Scientist: The target is a molybdopterin-binding protein from Pseudomonadota: MKLSARNVIAGKVVAVTKGVTTAHVKIEIASGRLITSSITNEAVDDLDLKVGDDVSAIIKSSDVLIGKE

The starting nanobody, numbered sequentially along its chain, is: QVQLQESGGGLVQAGESLRLSCAASGGTSSLYLMGWFRQAPGKEREFVASIQVSDGKSYAMDFVKGRFTISRDNSKNTLYLQMNSLKPEDTAVYYCAALSKSRARDFFTEWEYWGQGTQVTVSS

Predicted starting complex, target first:
């Protein structure tokens, strides 16, 4: 699969938590650092997401804002 | 506030087994994830294994898969790491860690609570 998104971060699924319609999938991307994806329960089911899966967090570069103090 | 205390470390010979415990106290009903990390001298701390508190589903890194098993006793609020077939490379300080439910939806976070560590030394 080819994607136009430029930020692809490999990780491991450490938690999958379904709410009423929305699931939160938590991914260990580096030792001690976690990213959460908020996707539909249907997307979790379609991807068959499970704790232990190898996944990628995919982030469009235009969605990354830079702040400086 | 959650407090974590590791125990069960020690000096063992290669090929032996050891079981680490992590007693959790102080608001443990709010926990979302628990896990084990380790840090060898001169190295960065590395992720070993984790367990999702709600359903007990767990994961262990490939470098310990088949040798280490993470588990949790919900009634005692205690996390375990069963360490079999120990190798000198497993020598490290082992840390228990946890993440609360309030952090479950955060886009970026770090593991929130940490124990003080327990030393595991495996001699050849």
């Amino acid at each position: 699969m080819k994607l136009s998104a430029r930020n692809v971060i490999a990780g491991k699924v450490v938690a999958v938590t379904k709410g009423v319609t929305t699931a939160h999938v938590k991914i260990e991307i580096a030792s001690g650092r976690l990213i959460t994806s908020s996707i539909t329960n249907e997307a979790v089911d379609d991807l068959d997401l499970k704790v232990g899966d190898d996944v990628s967090a995919i982030i469009k570069s235009s969605d990354v804002l830079i702040g400086k103090e | 506030q959650v407090q974590l205390q590791e125990s069960g470390g020690g000096l063992v010979q290669a090929g032996e087994s050891l079981r680490l415990s992590c007693a959790a106290s102080g608001g443990t009903s709010s926990l979302y994830l628990m896990g084990w990390f380790r840090q060898a001298p001169g190295k960065e701390r590395e992720f070993v294994a984790s367990i999702q508190v709600s359903d007990g589903k767990s994961y262990a890194m490939d470098f310990v898969k088949g040798r280490f098993t993470i588990s949790r006793d919900n009634s005692k609020n205690t996390l375990y790491l069963q360490m079999n077939s120990l190798k000198p490379e497993d020598t490290a300080v082992y840390y228990c860690a946890a993440l609360s439910k309030s952090r479950a939806r955060d886009f970026f976070t770090e593991w929130e609570y940490w124990g003080q560590g327990t030393q595991v030394t495996v001699s050849s």

Every structure and every effect on binding here comes from computation rather than measurement.

What is the expected affinity change for the nanobody mutations K57V and A104H?

Colleague: None to speak of, so the starting design remains the template. In CDR2, valine rests against target V51 as lysine does. In CDR3, histidine keeps the backbone hydrogen bond to target K26 and adds contact with target H24, without a net benefit for the pair.

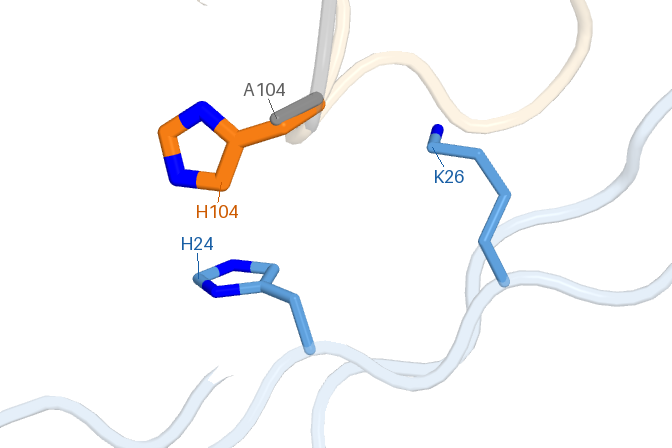
A104H near target H24 and K26, with the old side chain gray, the new one orange and target residues blue. These views use one predicted model apiece and draw its polar contacts as dashes; only those that persist from model to model count as bonds in the text.

Scientist: I only want variants that improve binding. Does Y32F with Q52W qualify?

Colleague: It doesn't; predicted binding drops sharply. In the template, CDR1's Y32 and CDR2's Q52 both hydrogen-bond to target T17, and Q52 also bonds to the backbone of target V16. The variant can't be placed reliably. Losing the hydroxyl, trading an amide for a bulky ring, or both could be responsible.

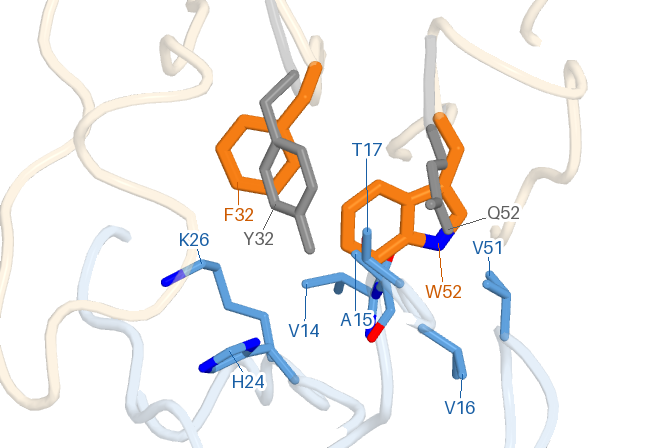
Q52W and Y32F laid onto the template's pose, near target A15, V16, T17 and K26.

Scientist: Is binding impaired by L33P with E110D?

Colleague: Yes, severely in the prediction, and the pose is uncertain. Binder L33 normally covers target V14 and A15, while binder E110 forms a salt bridge with target R33. Proline may distort CDR1 and aspartate may be too short, but this step can't separate them.

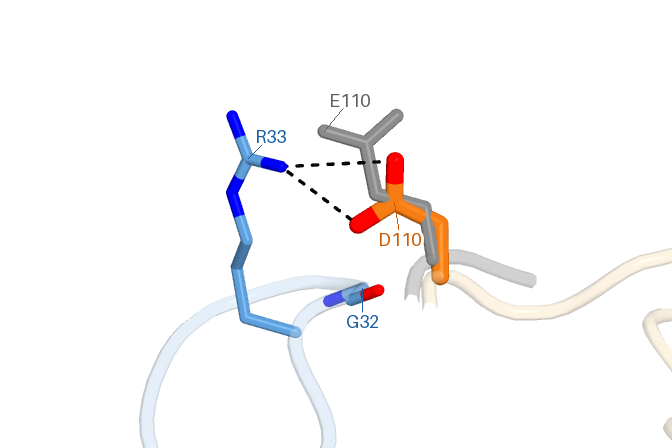
E110D near target G32 and R33.

Scientist: What should L99W do to affinity?

Colleague: A large decrease is expected. This CDR3 leucine lies against target K26. No dependable pose emerges with tryptophan, which may be too large for the space.

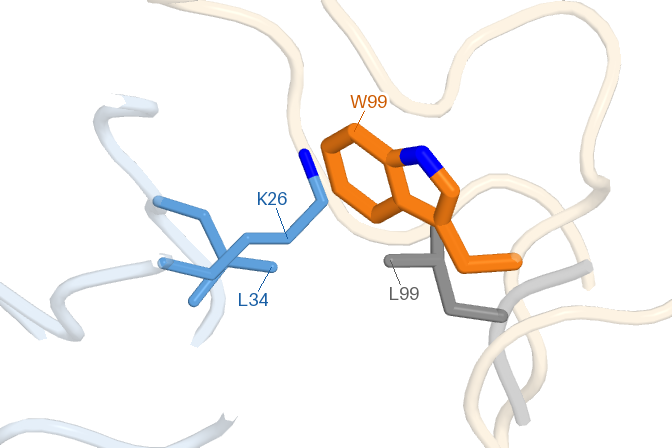
L99W near target K26 and L34.

Scientist: Does W111Y qualify as an improvement?

Colleague: It doesn't; predicted binding is flat, so W111 stays. Tyrosine preserves this CDR3 position's packing against target G32 and L34, but loses the hydrogen bond to target E28 and the backbone pairing with G32. An aromatic ring seems sufficient in this template.

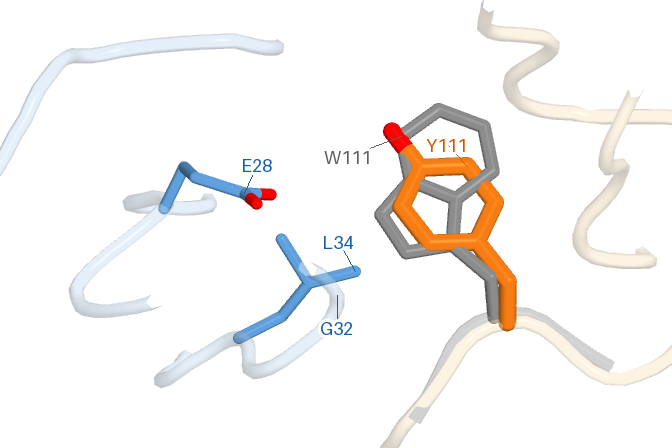
W111Y near target E28, G32 and L34.

Scientist: Does F107V impair binding?

Colleague: Yes, it's predicted to. In CDR3, F107 pairs its backbone with target T36 and sets its ring against target I35 and I59. Valine is also hydrophobic but may not reach as far, though its placement is unresolved.

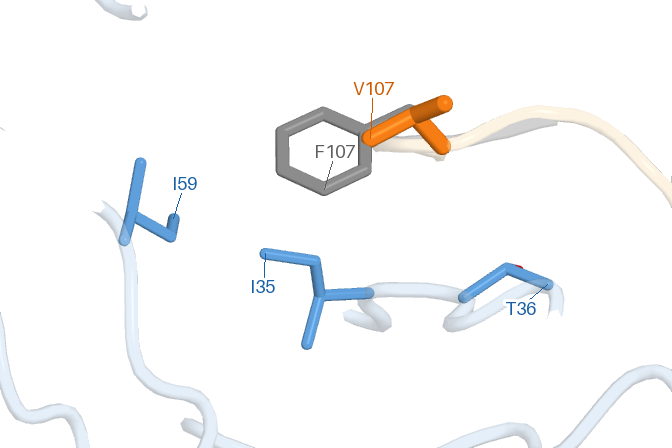
F107V near target I35, T36 and I59.

Scientist: What affinity change is expected from F108W with T109V?

Colleague: A decrease, with no trustworthy pose. In the template, F108 meets target I35, and T109 lies against target L34 with their backbones hydrogen-bonded. A larger ring or the loss of threonine's hydroxyl could unsettle this stretch of CDR3.

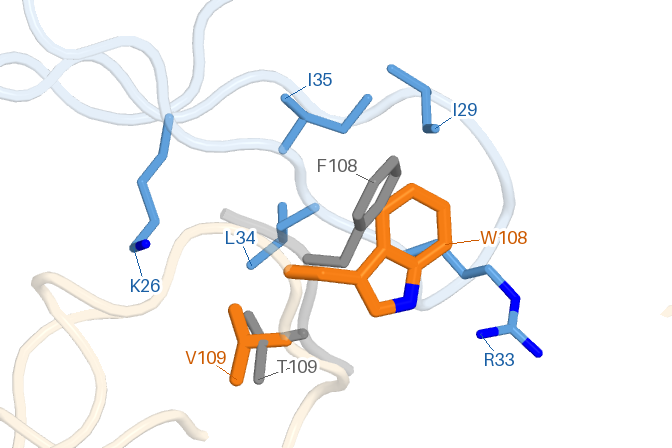
F108W and T109V near target R33, L34 and I35.

Scientist: My budget only covers improvements. Does S58W qualify?

Colleague: It does; predicted binding goes up, and W58 joins the template. Serine and tryptophan both only graze target V51 from CDR2, so the contacts don't explain the gain.

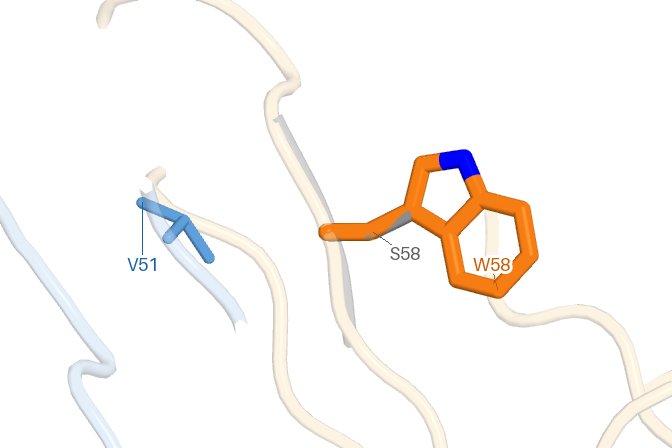
S58W near target V51.

Scientist: Is binding impaired by F108H?

Colleague: Yes, modelled binding weakens. In the current template, F108 leans on target R33. Histidine is smaller and more polar, so it may fit less well along the arginine, but there's no reliable pose to confirm that.

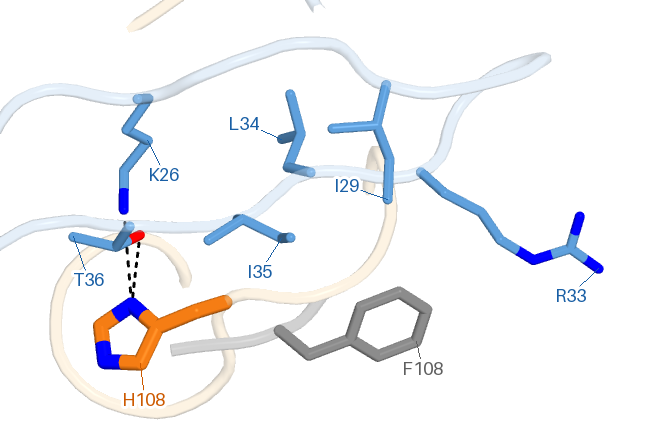
F108H near target R33, L34 and I35.

Scientist: How is affinity expected to change with F107Y?

Colleague: It falls steeply. Binder F107 sits against target I35 and shares a backbone hydrogen bond with target T36. Tyrosine adds only a hydroxyl, yet the pose becomes uncertain. This hydrophobic spot may offer that group neither room nor a partner.

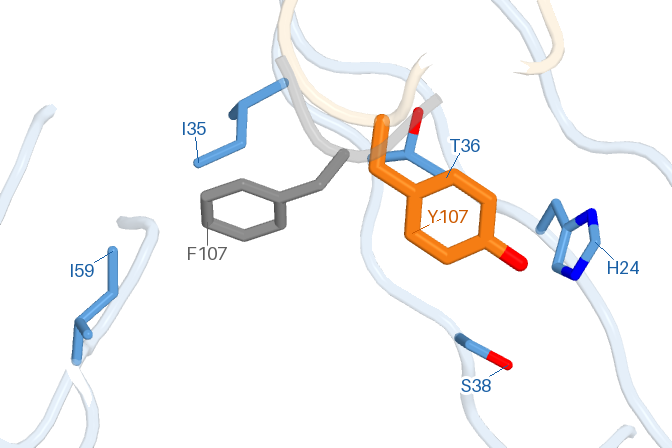
F107Y near target I35, T36 and I59.

Scientist: Does Y32A with Y59W make the cut?

Colleague: No; computed binding is far weaker, and the binder has no clear placement. Alanine removes the Y32 side chain that contacts target A15, T17 and K26. Tryptophan replaces CDR2's Y59, which hydrogen-bonds to target K12 and lies against target G52. Either mutation could account for the loss.

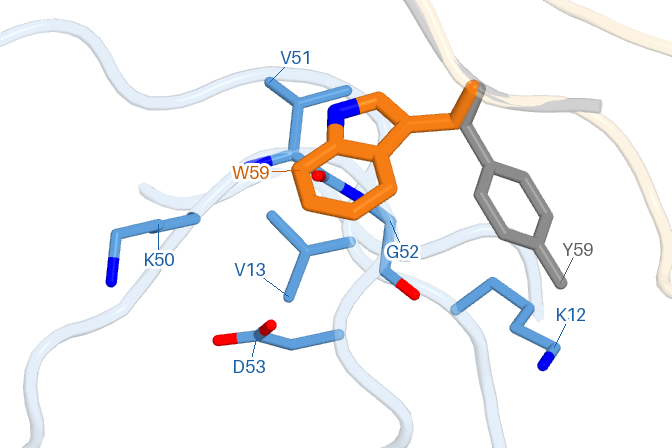
Y59W laid onto the template's pose, near target K12, V51 and G52.

Scientist: Do L33M and S50G together impair binding?

Colleague: Yes, heavily, according to the prediction. Binder L33 fits against target V14 and A15, whereas binder S50 only brushes V14. Methionine lacks leucine's branched shape and glycine may loosen CDR2, though without a credible pose both explanations are tentative.

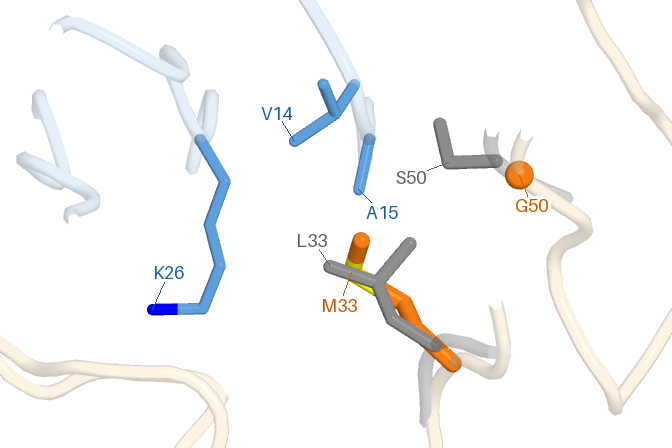
L33M and S50G near target V14, A15 and K26.

Scientist: What is the expected effect of L33Q with F108N?

Colleague: A large decrease in affinity, with the pose unresolved. Both put polar amides where hydrophobic side chains meet the target, at V14 and A15 for binder L33 and at R33 for binder F108. Lost nonpolar packing at either site is a plausible cause.

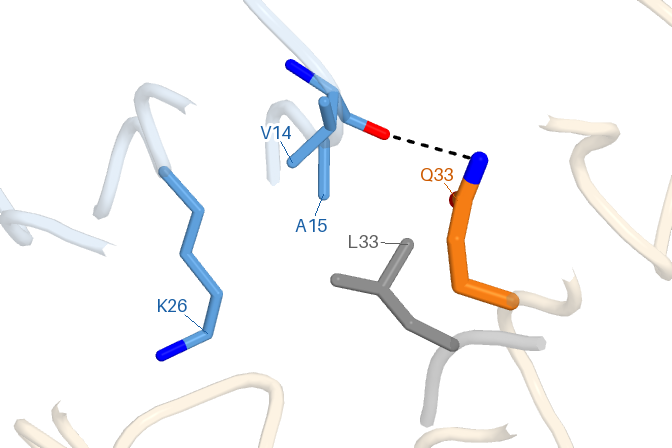
L33Q near target V14, A15 and K26.

Scientist: Does Y32E with A104H earn a place?

Colleague: It does; predicted binding rises, and both enter the template. Glutamate gives up tyrosine's hydrogen bond to target T17 and only skims target A15, T17 and K26, though its charge may suit that lysine. Histidine keeps the backbone bond to K26, gains packing against target T17 and H24, and hydrogen-bonds to H24. It may compensate for the departed tyrosine, but A104H brings no gain when paired with K57V, so neither mutation gets sole credit.

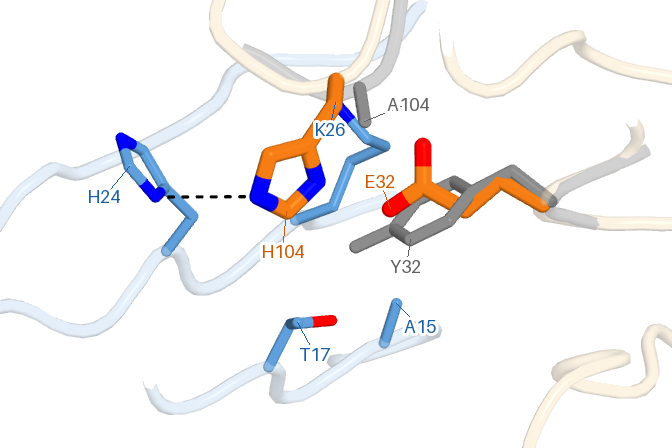
Y32E and A104H near target A15, T17, H24 and K26.

Scientist: Is binding impaired by K57S with L99R?

Colleague: Yes, the predicted loss is large. Serine still touches target V51, but arginine contacts target L34 instead of K26. Binder F107 also loses its contacts with target I35 and T36, and binder F108 leaves target R33. Arginine's length and positive charge near K26 may displace CDR3, although K57S could contribute.

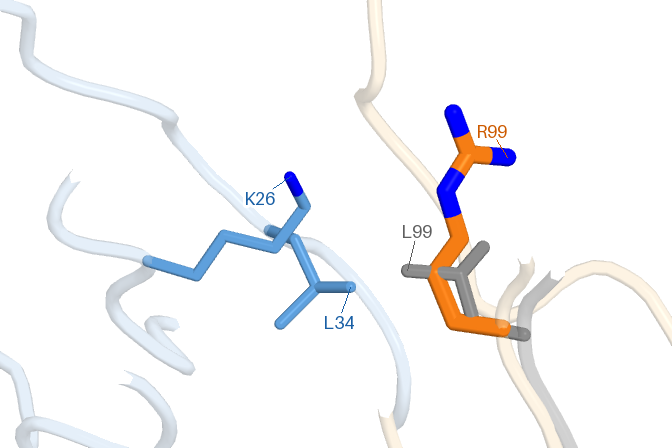
L99R near target K26 and L34.

Scientist: What affinity change is expected for Y59L?

Colleague: An increase, and L59 is carried forward. Leucine gives up tyrosine's hydrogen bond and packing with target K12, keeps target G52, and gains target V14 and V51. A better hydrophobic fit with those valines seems to outweigh both that loss and a new close approach between the negative charges of binder D62 and target D54.

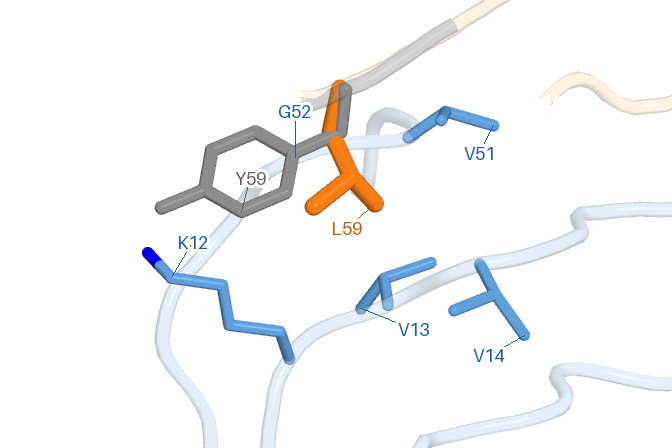
Y59L near target K12, V14, V51 and G52.

Scientist: Is L59Y with W111Y worth the budget?

Colleague: No; predicted binding falls a long way. Binder Y59 regains target K12 but loses V14 and V51, while binder Y111 lacks the hydrogen bonds to target E28 and G32. Binder F47 and M61 also part from target V14 and K12 respectively, though binder D62 no longer crowds target D54. Undoing Y59L probably explains some of the drop, and W111Y may be less tolerable in this template.

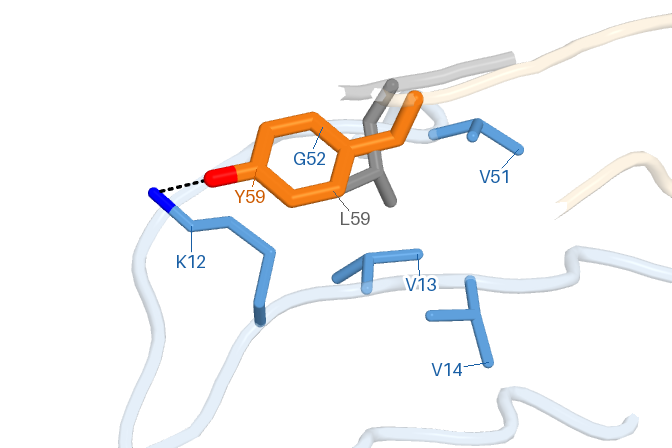
L59Y near target K12, V14, V51 and G52.

Scientist: Does W111N impair binding?

Colleague: Yes, greatly in the model, which leaves the pose unsettled. Binder W111 hydrogen-bonds to target E28 and spreads across target G32 and L34. Since tyrosine alone is tolerated in the starting design, the likelier problem is asparagine's lack of a broad ring.

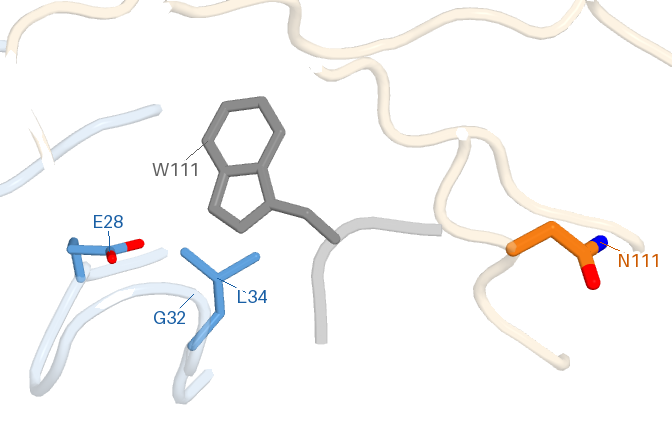
W111N laid onto the template's pose, near target E28, G32 and L34.

Scientist: Which design comes out best overall?

Colleague: The one carrying Y32E, S58W, Y59L and A104H. Its predicted binding is far better than the starting design's, with moderate confidence in the interface. Its sequence is: QVQLQESGGGLVQAGESLRLSCAASGGTSSLELMGWFRQAPGKEREFVASIQVSDGKWLAMDFVKGRFTISRDNSKNTLYLQMNSLKPEDTAVYYCAALSKSRHRDFFTEWEYWGQGTQVTVSS

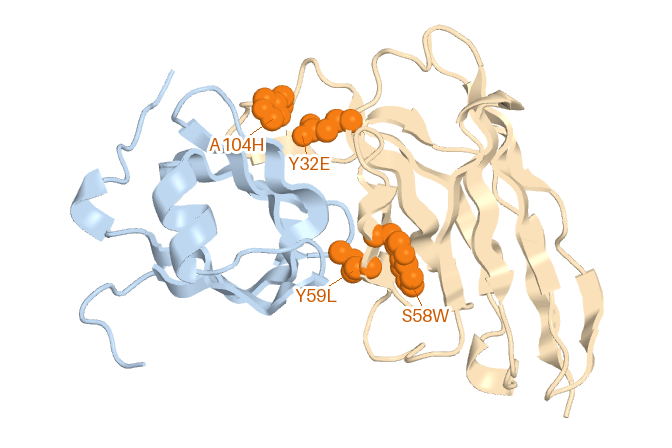
The final complex, with the target pale blue, the binder pale orange and side chains that differ from the start as orange spheres.

Scientist: What does this target want from a binder?

Colleague: The predictions favor a CDR3 whose backbone, at D106, F107, T109 and W111, hydrogen-bonds along the target from T36 to G32. They prefer phenylalanine at 107 and 108 against target I35, a large aromatic at 111 over target G32 and L34, and leucine at 99 beside target K26. Framework residues F37, R45 and F47 support this around target E28, S31 and G32.

Around target V14 and V51, they favor leucines at binder positions 33 and 59, with binder Q52 supplying hydrogen bonds to target V16 and T17. Binder E32 and H104 are favored as a pair, and W58 helps for reasons the contacts don't reveal.

They argue against bulky replacements at 99, a smaller or hydroxyl-bearing side chain at 107, histidine at 108 and a small polar residue at 111. Replacing L33 also looks risky, though that evidence comes only from paired mutations.